Nanobody designs against a Zoogloeaceae cupin

The starting design is a 115-residue nanobody (VHH) that sits mainly on the loops of a cupin from Zoogloeaceae.

Target, possibly one domain of the protein: MQGNLYAVEPAIRVEEAFSTLFANPVCRVERIVSFGHASPPGFWYEQDEDEWVVLLVGSAALAFADGRVLDLCAGDWTSLPARCRHRVESVSDDALWLAVHCRADEA

Starting design: QVQLVESGGGLVQAGGSLRLSCAASGFTFSKTNMYWYRQAPGKEREWVAAILARRGTTEYADSVKGRFTISRDNAKNTVYLQMNSLKPEDTAVYYCYVLLDSEYWGQGTQVTVSA

Computed backbone of the complex, before any changes:
């Protein structure tokens, strides 16, 4: 199986669009197309999986519980360890991400 | 037209349980993240729980983790909040929320927890 991350089909732009590119019992690779949908007020992700994510197109800002804000442009990546509380503070309407989620080590 | 209608609120003793429902219409429910917020008297509205459309992942505010469970029924276009081990500080108006092209809020359902 092969594909192109930049080959985005037209879609209803009400929700982020997720495509699973690879999955097994321990990890998942997804492409995410954001349509400007930042995190709702007060909502924080605190997921059980480790995540590595790269922004391929557009711009975004991630906020963390300690008050840090990470600004991302195309080509920037970050890792989000399991249970790391974060949220999408802002995201452009053309944002395209590649995310890898892996089962976290036992605490 | 987006509509969110909450129900299931009421008066309950501390330690008791309630199940809230939010009937949704006017959008593709199965592909939409759903959220619960609450507003206590004299306080700002605060996020309580989320259920994401993708994979059904759930997230909770620290104050409710382990006591509240969010769930959804895509066949009924309904999101639920099961509230167990209720405390007086859970007293609030509970709102169903969705973020689409704009923010949409239900009218809210009152939950009152007596000591």
């Amino acid at each position: 199986m092969q594909g192109n991350l930049y080959a985005v089909e037209p879609a209803i732009r009400v929700e982020e669009a997720f495509s699973t590119l690879f999955a097994n019992p321990v990890c998942r690779v997804e492409r995410i197309v954001s349509f400007g949908h930042a995190s709702p007020p007060g909502f924080w992700y605190e997921q059980d999986e480790d995540e590595w994510v790269v922004l391929l197109v557009g711009s975004a800002a991630l906020a963390f519980a300690d008050g840090r804000v990470l600004d991302l442009c195309a080509g920037d990546w970050t890792s989000l360890p399991a249970r790391c509380r974060h949220r999408v503070e802002s995201v452009s309407d053309d944002a395209l991400w590649l995310a890898v989620h892996c089962r976290a080590d036992e605490a | 037209q987006v509509q969110l209608v909450e129900s299931g609120g009421g008066l309950v003793q501390a330690g008791g349980s309630l199940r809230l429902s939010c009937a949704a219409s006017g959008f593709t429910f199965s592909k939409t993240n759903m959220y619960w917020y609450r507003q206590a008297p004299g306080k700002e509205r605060e996020w309580v729980a989320a259920i994401l459309a993708r994979r059904g992942t759930t997230e909770y505010a620290d104050s409710v983790k382990g006591r509240f469970t969010i769930s959804r029924d895509n066949a009924k276009n309904t999101v639920y909040l099961q509230m167990n081990s209720l405390k007086p500080e859970d007293t609030a108006v509970y709102y169903c929320y969705v973020l689409l092209d704009s923010e949409y809020w239900g009218q809210g359902t009152q939950v009152t927890v007596s000591a």

Numbering is sequential along each chain and follows no antibody scheme. Every structure is computed, and each effect comes from comparing predicted interfaces, with nothing measured.

Binder Tyr35, Tyr37, Trp47, Ala50, Tyr97 and Leu99 gather around the target loop from Pro40 to Phe43, and binder Glu59 follows that loop to Glu46. In CDR2, Arg54 and Arg55 reach the target's strands, while Thr32 in CDR1 hydrogen bonds to target Glu15. Each design makes one replacement in the reference, the best binder so far, which is initially the starting design.

1. Engagement of the target by the Ala50 to Leu variant is predicted to wane sharply. In the reference, this CDR2 alanine rests against target Phe43. The variant cannot be placed reliably, perhaps because leucine needs more room than the ring leaves.

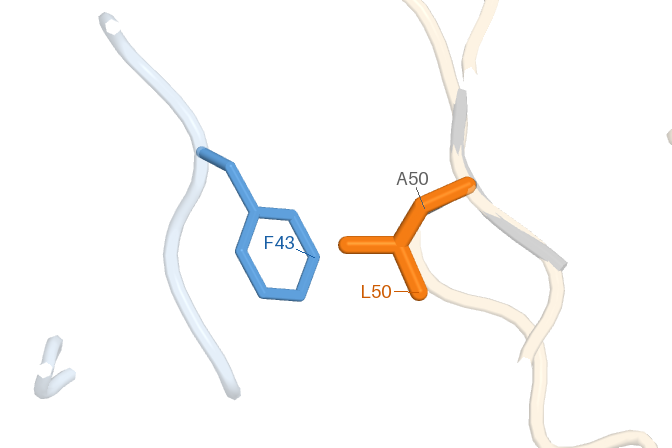
Ala50 to Leu laid onto the reference pose beside target Phe43, with the old side chain gray, the new one orange and the target's residue blue. Here and below, any dashes link polar atoms that lie close in one sampled model; the text counts only contacts that most of the models share.

2. When Tyr35 to Asn is modelled, the complex is strongly destabilized. The CDR1 tyrosine lies against target Pro40 and Phe43, and no dependable arrangement emerges without it. A small amide probably cannot cover those rings as an aromatic side chain does.

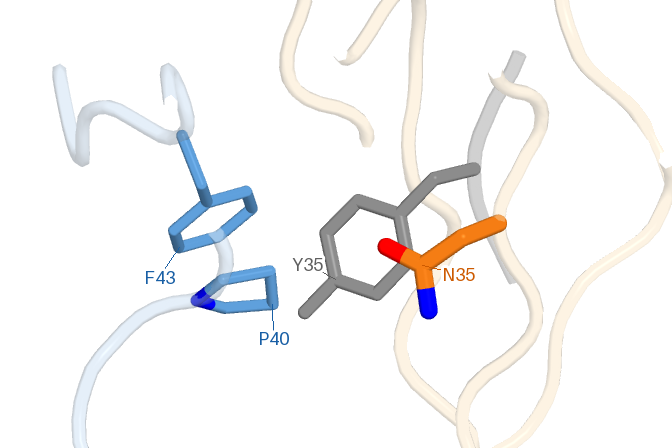
Tyr35 to Asn, with target Pro40 and Phe43.

3. With Leu52 to Phe in place, predicted binding falls. This CDR2 leucine only grazes target Phe43 and Tyr45, yet the variant's position is uncertain. A rigid ring may fit poorly in the space beside them.

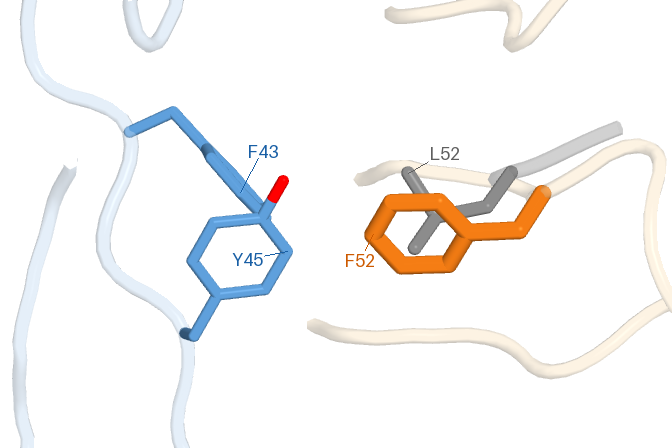
Leu52 to Phe near target Phe43 and Tyr45.

4. The expected effect of Tyr97 to Trp on affinity is highly detrimental. The CDR3 tyrosine leans on target Pro40, whereas the variant finds no clear placement. Tryptophan is also aromatic, so ring size or shape seems to matter.

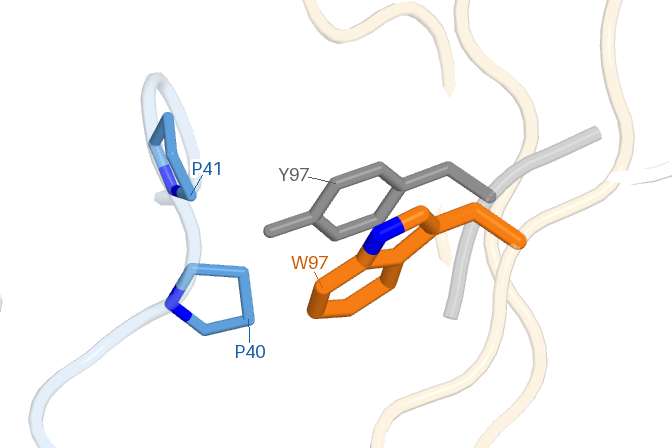
Tyr97 to Trp beside target Pro40 and Pro41.

5. Within CDR1, Asn33 to Met greatly decreases predicted affinity. The asparagine makes only glancing contact with target Glu15, and the variant's contacts are unresolved. A longer, nonpolar side chain may be a poor neighbor for that carboxylate.

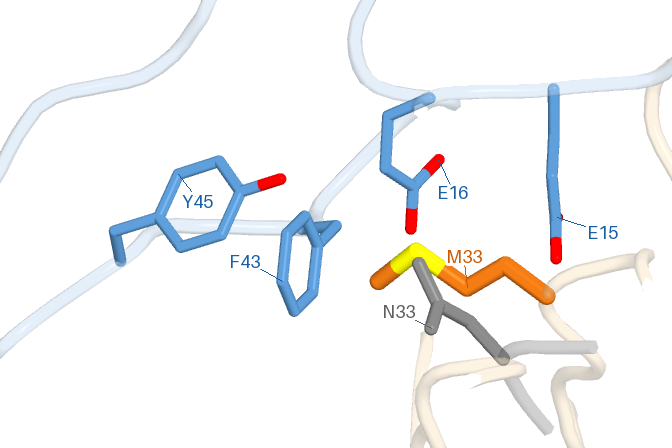
Asn33 to Met among target Glu15, Glu16, Phe43 and Tyr45.

6. The Lys31 to Ser variant is predicted to associate less readily than the reference. This CDR1 lysine just brushes target Glu15, and the serine variant has no trustworthy placement. So faint a contact does not explain the loss.

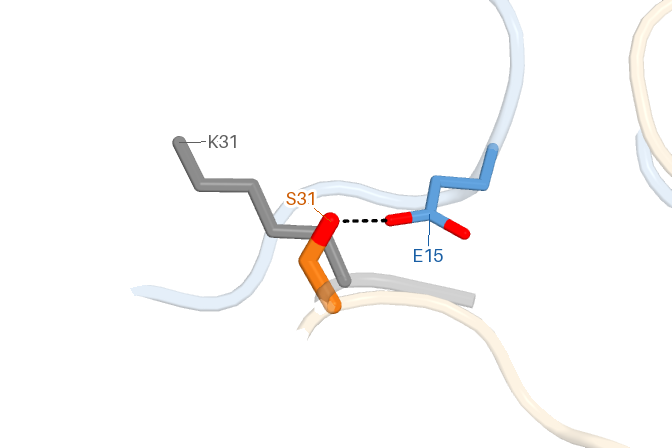
Lys31 to Ser near target Glu15.

7. Engagement by the Lys31 to Leu variant is predicted to intensify. A marginal contact with target Glu15 gives way to one with Val14. Binder Asn33 and Tyr35 gain hydrogen bonds to target Glu15 and binder Leu99 settles against it, though binder Leu100 leaves target Val14. Serine also removes the charge and fares worse, so leucine's nonpolar bulk may be what helps seat the loops. This design becomes the reference.

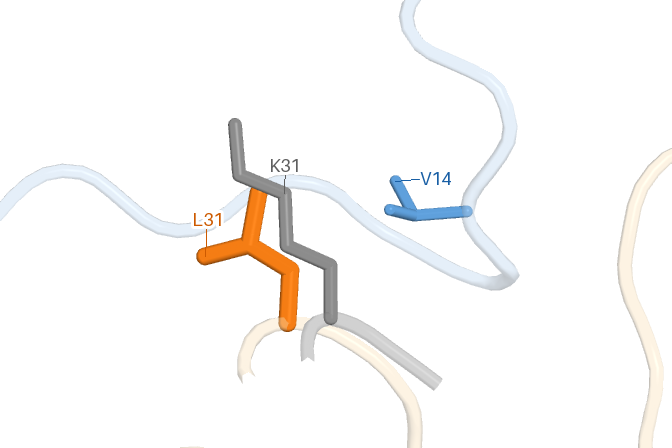
Lys31 to Leu near target Val14.

8. When Ala50 to Ile is modelled, the complex is severely destabilized. Alanine's contact with target Phe43 gives way to an uncertain arrangement. Together with the leucine result at this position, that suggests a space too tight for a large side chain.

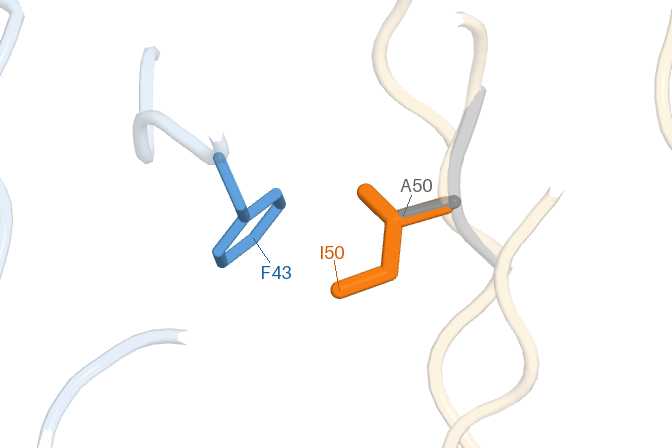
Ala50 to Ile laid onto the reference pose, with target Phe43.

9. With Leu52 to Phe in place, now alongside binder Leu31, predicted binding falls steeply. In this reference the leucine at position 52 sits against target Tyr45, and the variant again lacks a reliable fit. The closer contact may leave even less room for a ring.

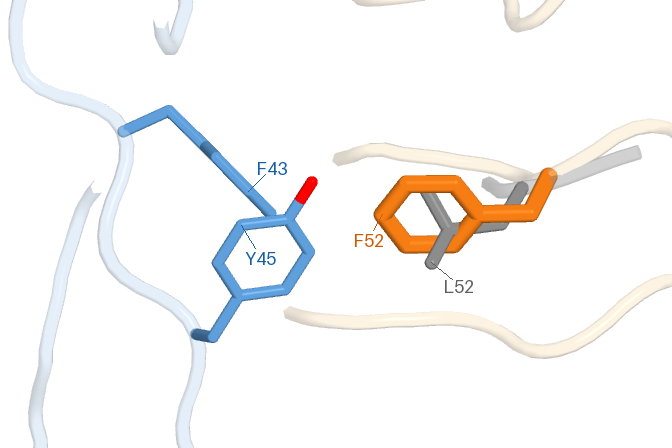
Leu52 to Phe, with target Phe43 and Tyr45.

10. The expected effect of Glu59 to Lys on affinity is strongly detrimental. The CDR2 glutamate lies along target Phe43, Tyr45 and Glu46 and hydrogen bonds to the Glu46 backbone. The variant's placement is unclear, but lysine cannot accept a hydrogen bond, which may outweigh any attraction to target Glu46.

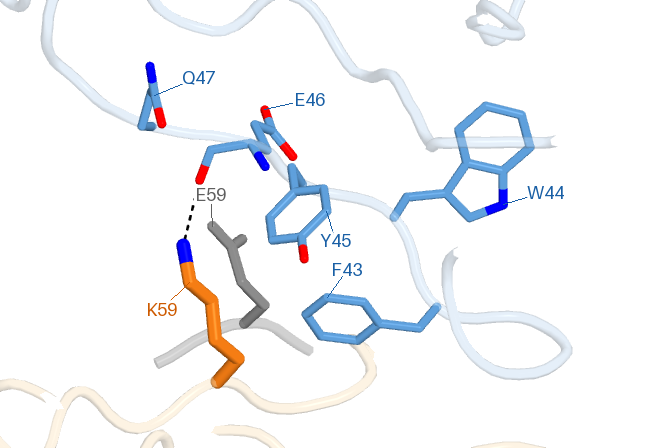
Glu59 to Lys along target Phe43 through Gln47.

11. Within CDR3, Leu100 to Phe sharply decreases predicted affinity. The leucine presses against target Arg13 while its backbone hydrogen bonds to target His37. No convincing complex forms with phenylalanine, whose bulk might displace that backbone.

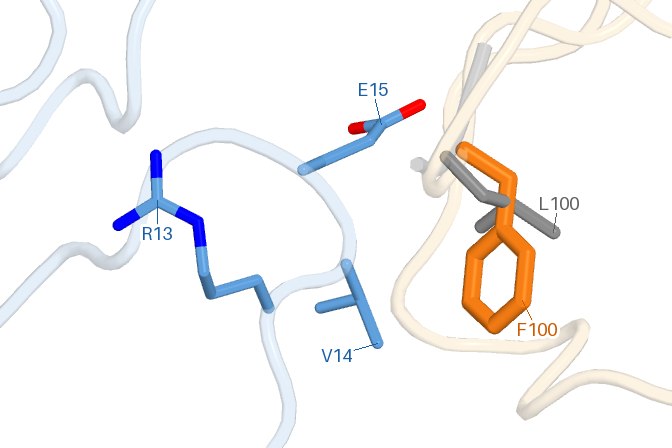
Leu100 to Phe beside target Arg13, Val14 and Glu15.

12. The Leu52 to Tyr variant is predicted to associate far less readily than the reference. Leucine's contact with target Tyr45 has no dependable counterpart in the variant. Both phenylalanine and tyrosine fare badly here, pointing to the ring more than the hydroxyl.

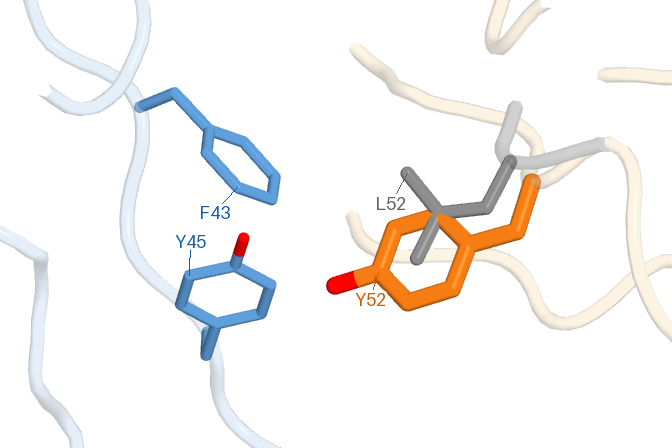
Leu52 to Tyr near target Phe43 and Tyr45.

13. Engagement by the Asp101 to Gly variant is predicted to wane greatly. The CDR3 aspartate forms a salt bridge with target Arg13, and the variant cannot be positioned with confidence. Glycine removes the charge and may also loosen the loop.

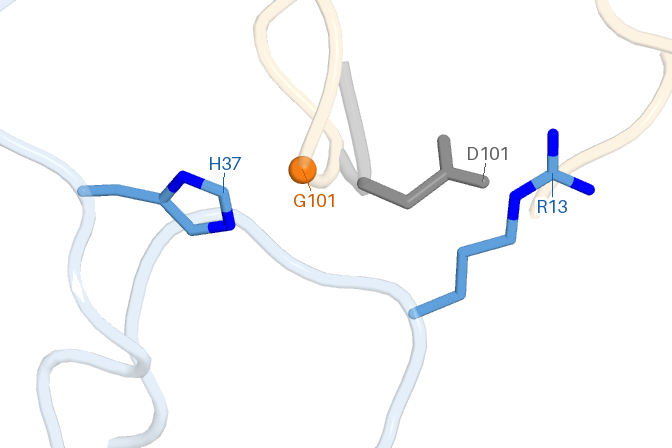
Asp101 to Gly laid onto the reference pose, with target Arg13 and His37.

14. When Tyr104 to Phe is modelled, the complex is heavily destabilized. This CDR3 tyrosine hydrogen bonds to target Arg13, while the variant has no settled position. Only the hydroxyl is removed, suggesting that its bond matters in this reference.

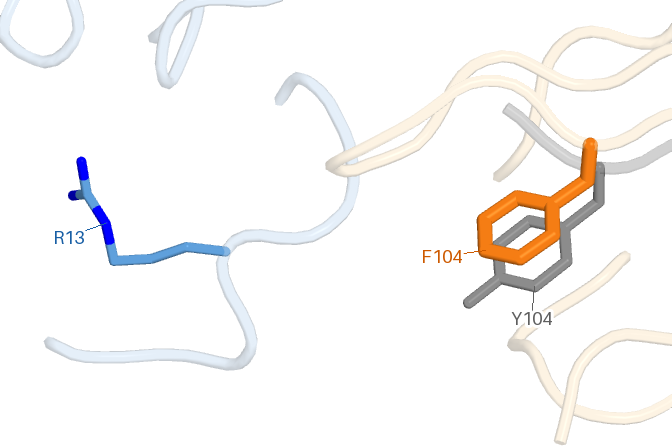
Tyr104 to Phe beside target Arg13.

15. With Glu59 to Gln in place, predicted binding rises. Glutamine keeps the glutamate's contacts and adds a hydrogen bond to the backbone of target Trp44, plausibly because an amide can donate as well as accept. Binder Arg54 gains a hydrogen bond to target Thr20, and binder Tyr97 and Leu99 meet target Pro41 and Pro40 respectively, while binder Trp47 loses target Gly42. This design becomes the reference.

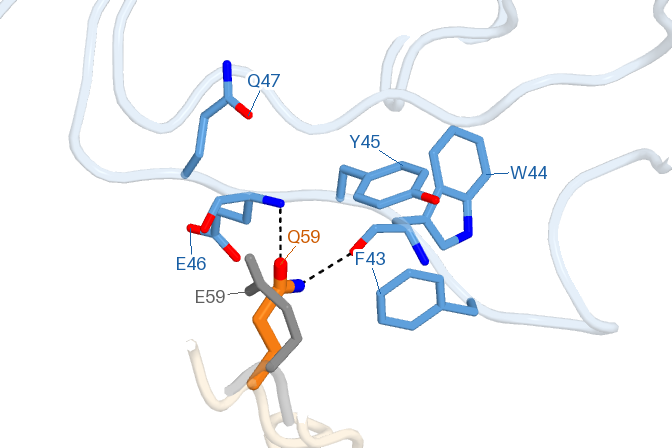
Glu59 to Gln along target Phe43 through Gln47.

16. The expected effect of Arg54 to His on affinity is beneficial. Arginine touches target Phe18, hydrogen bonds to Thr20 and forms a salt bridge with Glu30. Histidine keeps the Phe18 contact and lies against Glu30, hydrogen bonding to it, so a compact polar ring may suit these strands better. Target Arg13 also gains contact with binder Leu100 and a hydrogen bond to the backbone of binder Gly26. The replacement is carried into the reference.

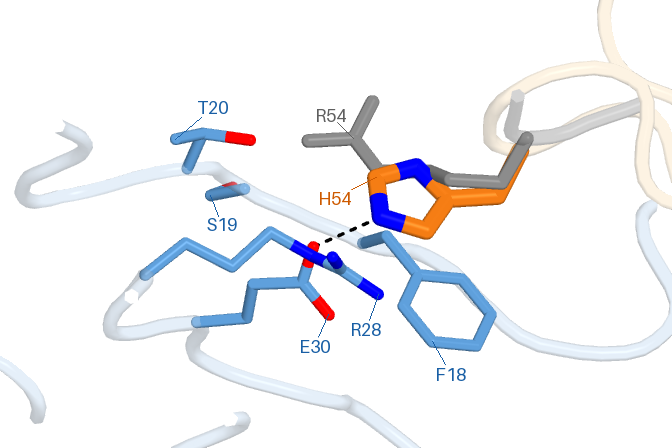
Arg54 to His, with target Phe18, Thr20, Arg28 and Glu30.

17. Within CDR2, Arg55 to Glu greatly decreases predicted affinity. The arginine rests on target Arg28 despite their like charges. Glutamate makes a salt bridge with Arg28 but sits close to target Glu30, and that repulsion, with the lost packing, may cost more than the bridge returns.

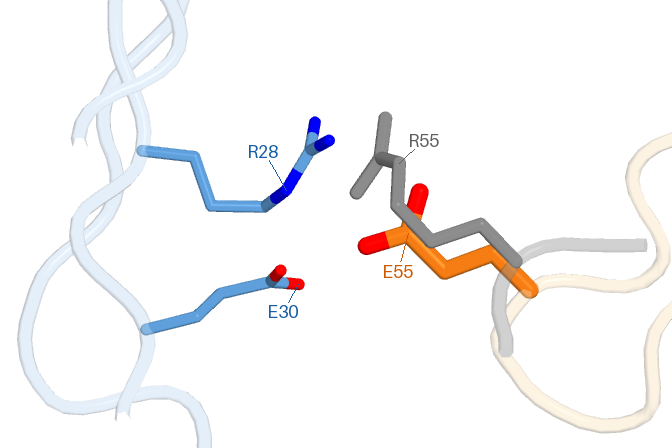
Arg55 to Glu near target Arg28 and Glu30.

18. The Asp101 to Asn variant is predicted to associate much less readily than the reference. Aspartate packs and pairs with target Arg13, whereas asparagine holds no consistent contact. Binder Gly26 and Tyr35 lose their hydrogen bonds to target Arg13 and Glu15, and binder Tyr97 leaves target Pro41. Asparagine is nearly the same shape, so the charge is probably what both it and glycine lack.

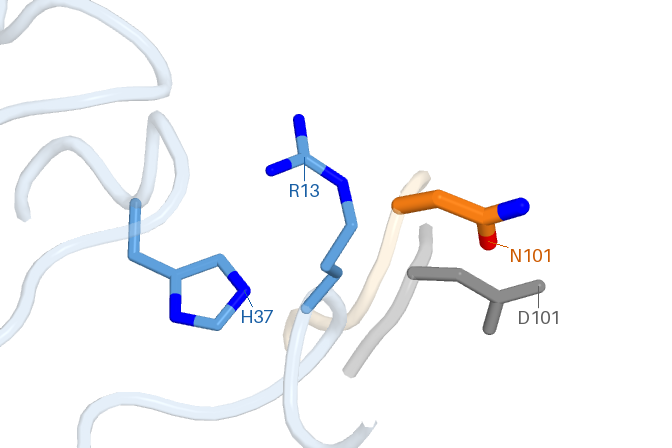
Asp101 to Asn, with target Arg13 and His37.

The best design overall is design 16, which combines Lys31 to Leu, Glu59 to Gln and Arg54 to His. Its interface is modelled with confidence, and it is predicted to bind far better than the starting design.

Final design: QVQLVESGGGLVQAGGSLRLSCAASGFTFSLTNMYWYRQAPGKEREWVAAILAHRGTTQYADSVKGRFTISRDNAKNTVYLQMNSLKPEDTAVYYCYVLLDSEYWGQGTQVTVSA

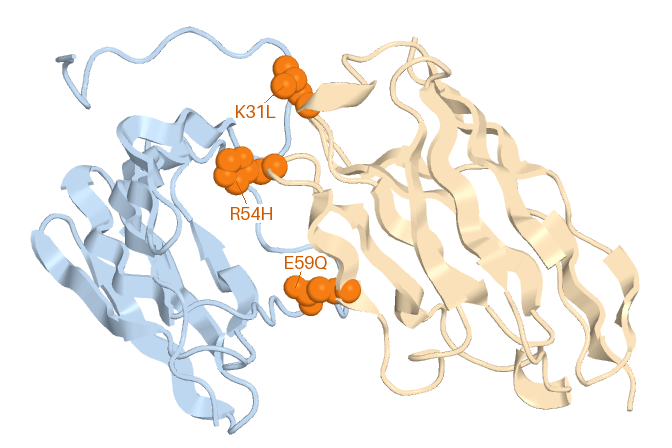
The final complex, with the target pale blue, the binder pale orange and the side chains that differ from the start as orange spheres.

The predictions favor a binder that closely wraps target Pro40, Pro41 and Phe43, using Tyr35, Tyr37, Trp47, Tyr97, Leu99 and a small residue at position 50. Further along that loop, they favor binder Leu52 against target Tyr45 and an amide at binder position 59 to bond with the target backbone. Target Glu15 is met by hydrogen bonds from binder Asn33 and Tyr35, with leucine preferred at nearby position 31. Target Arg13 calls for a negative charge at binder position 101, supported by Leu100, and tyrosine is preferred at 104, although its bond is absent from the final model. On the target's strands, the favored binder residues are His54 and Arg55.

The binder replacements that the predictions disfavor are extra bulk at 50, 97 or 100, aromatic rings at 52, serine at 31, methionine at 33, asparagine at 35, charge reversal at 55 or 59, and loss of the charge at 101 or the hydroxyl at 104.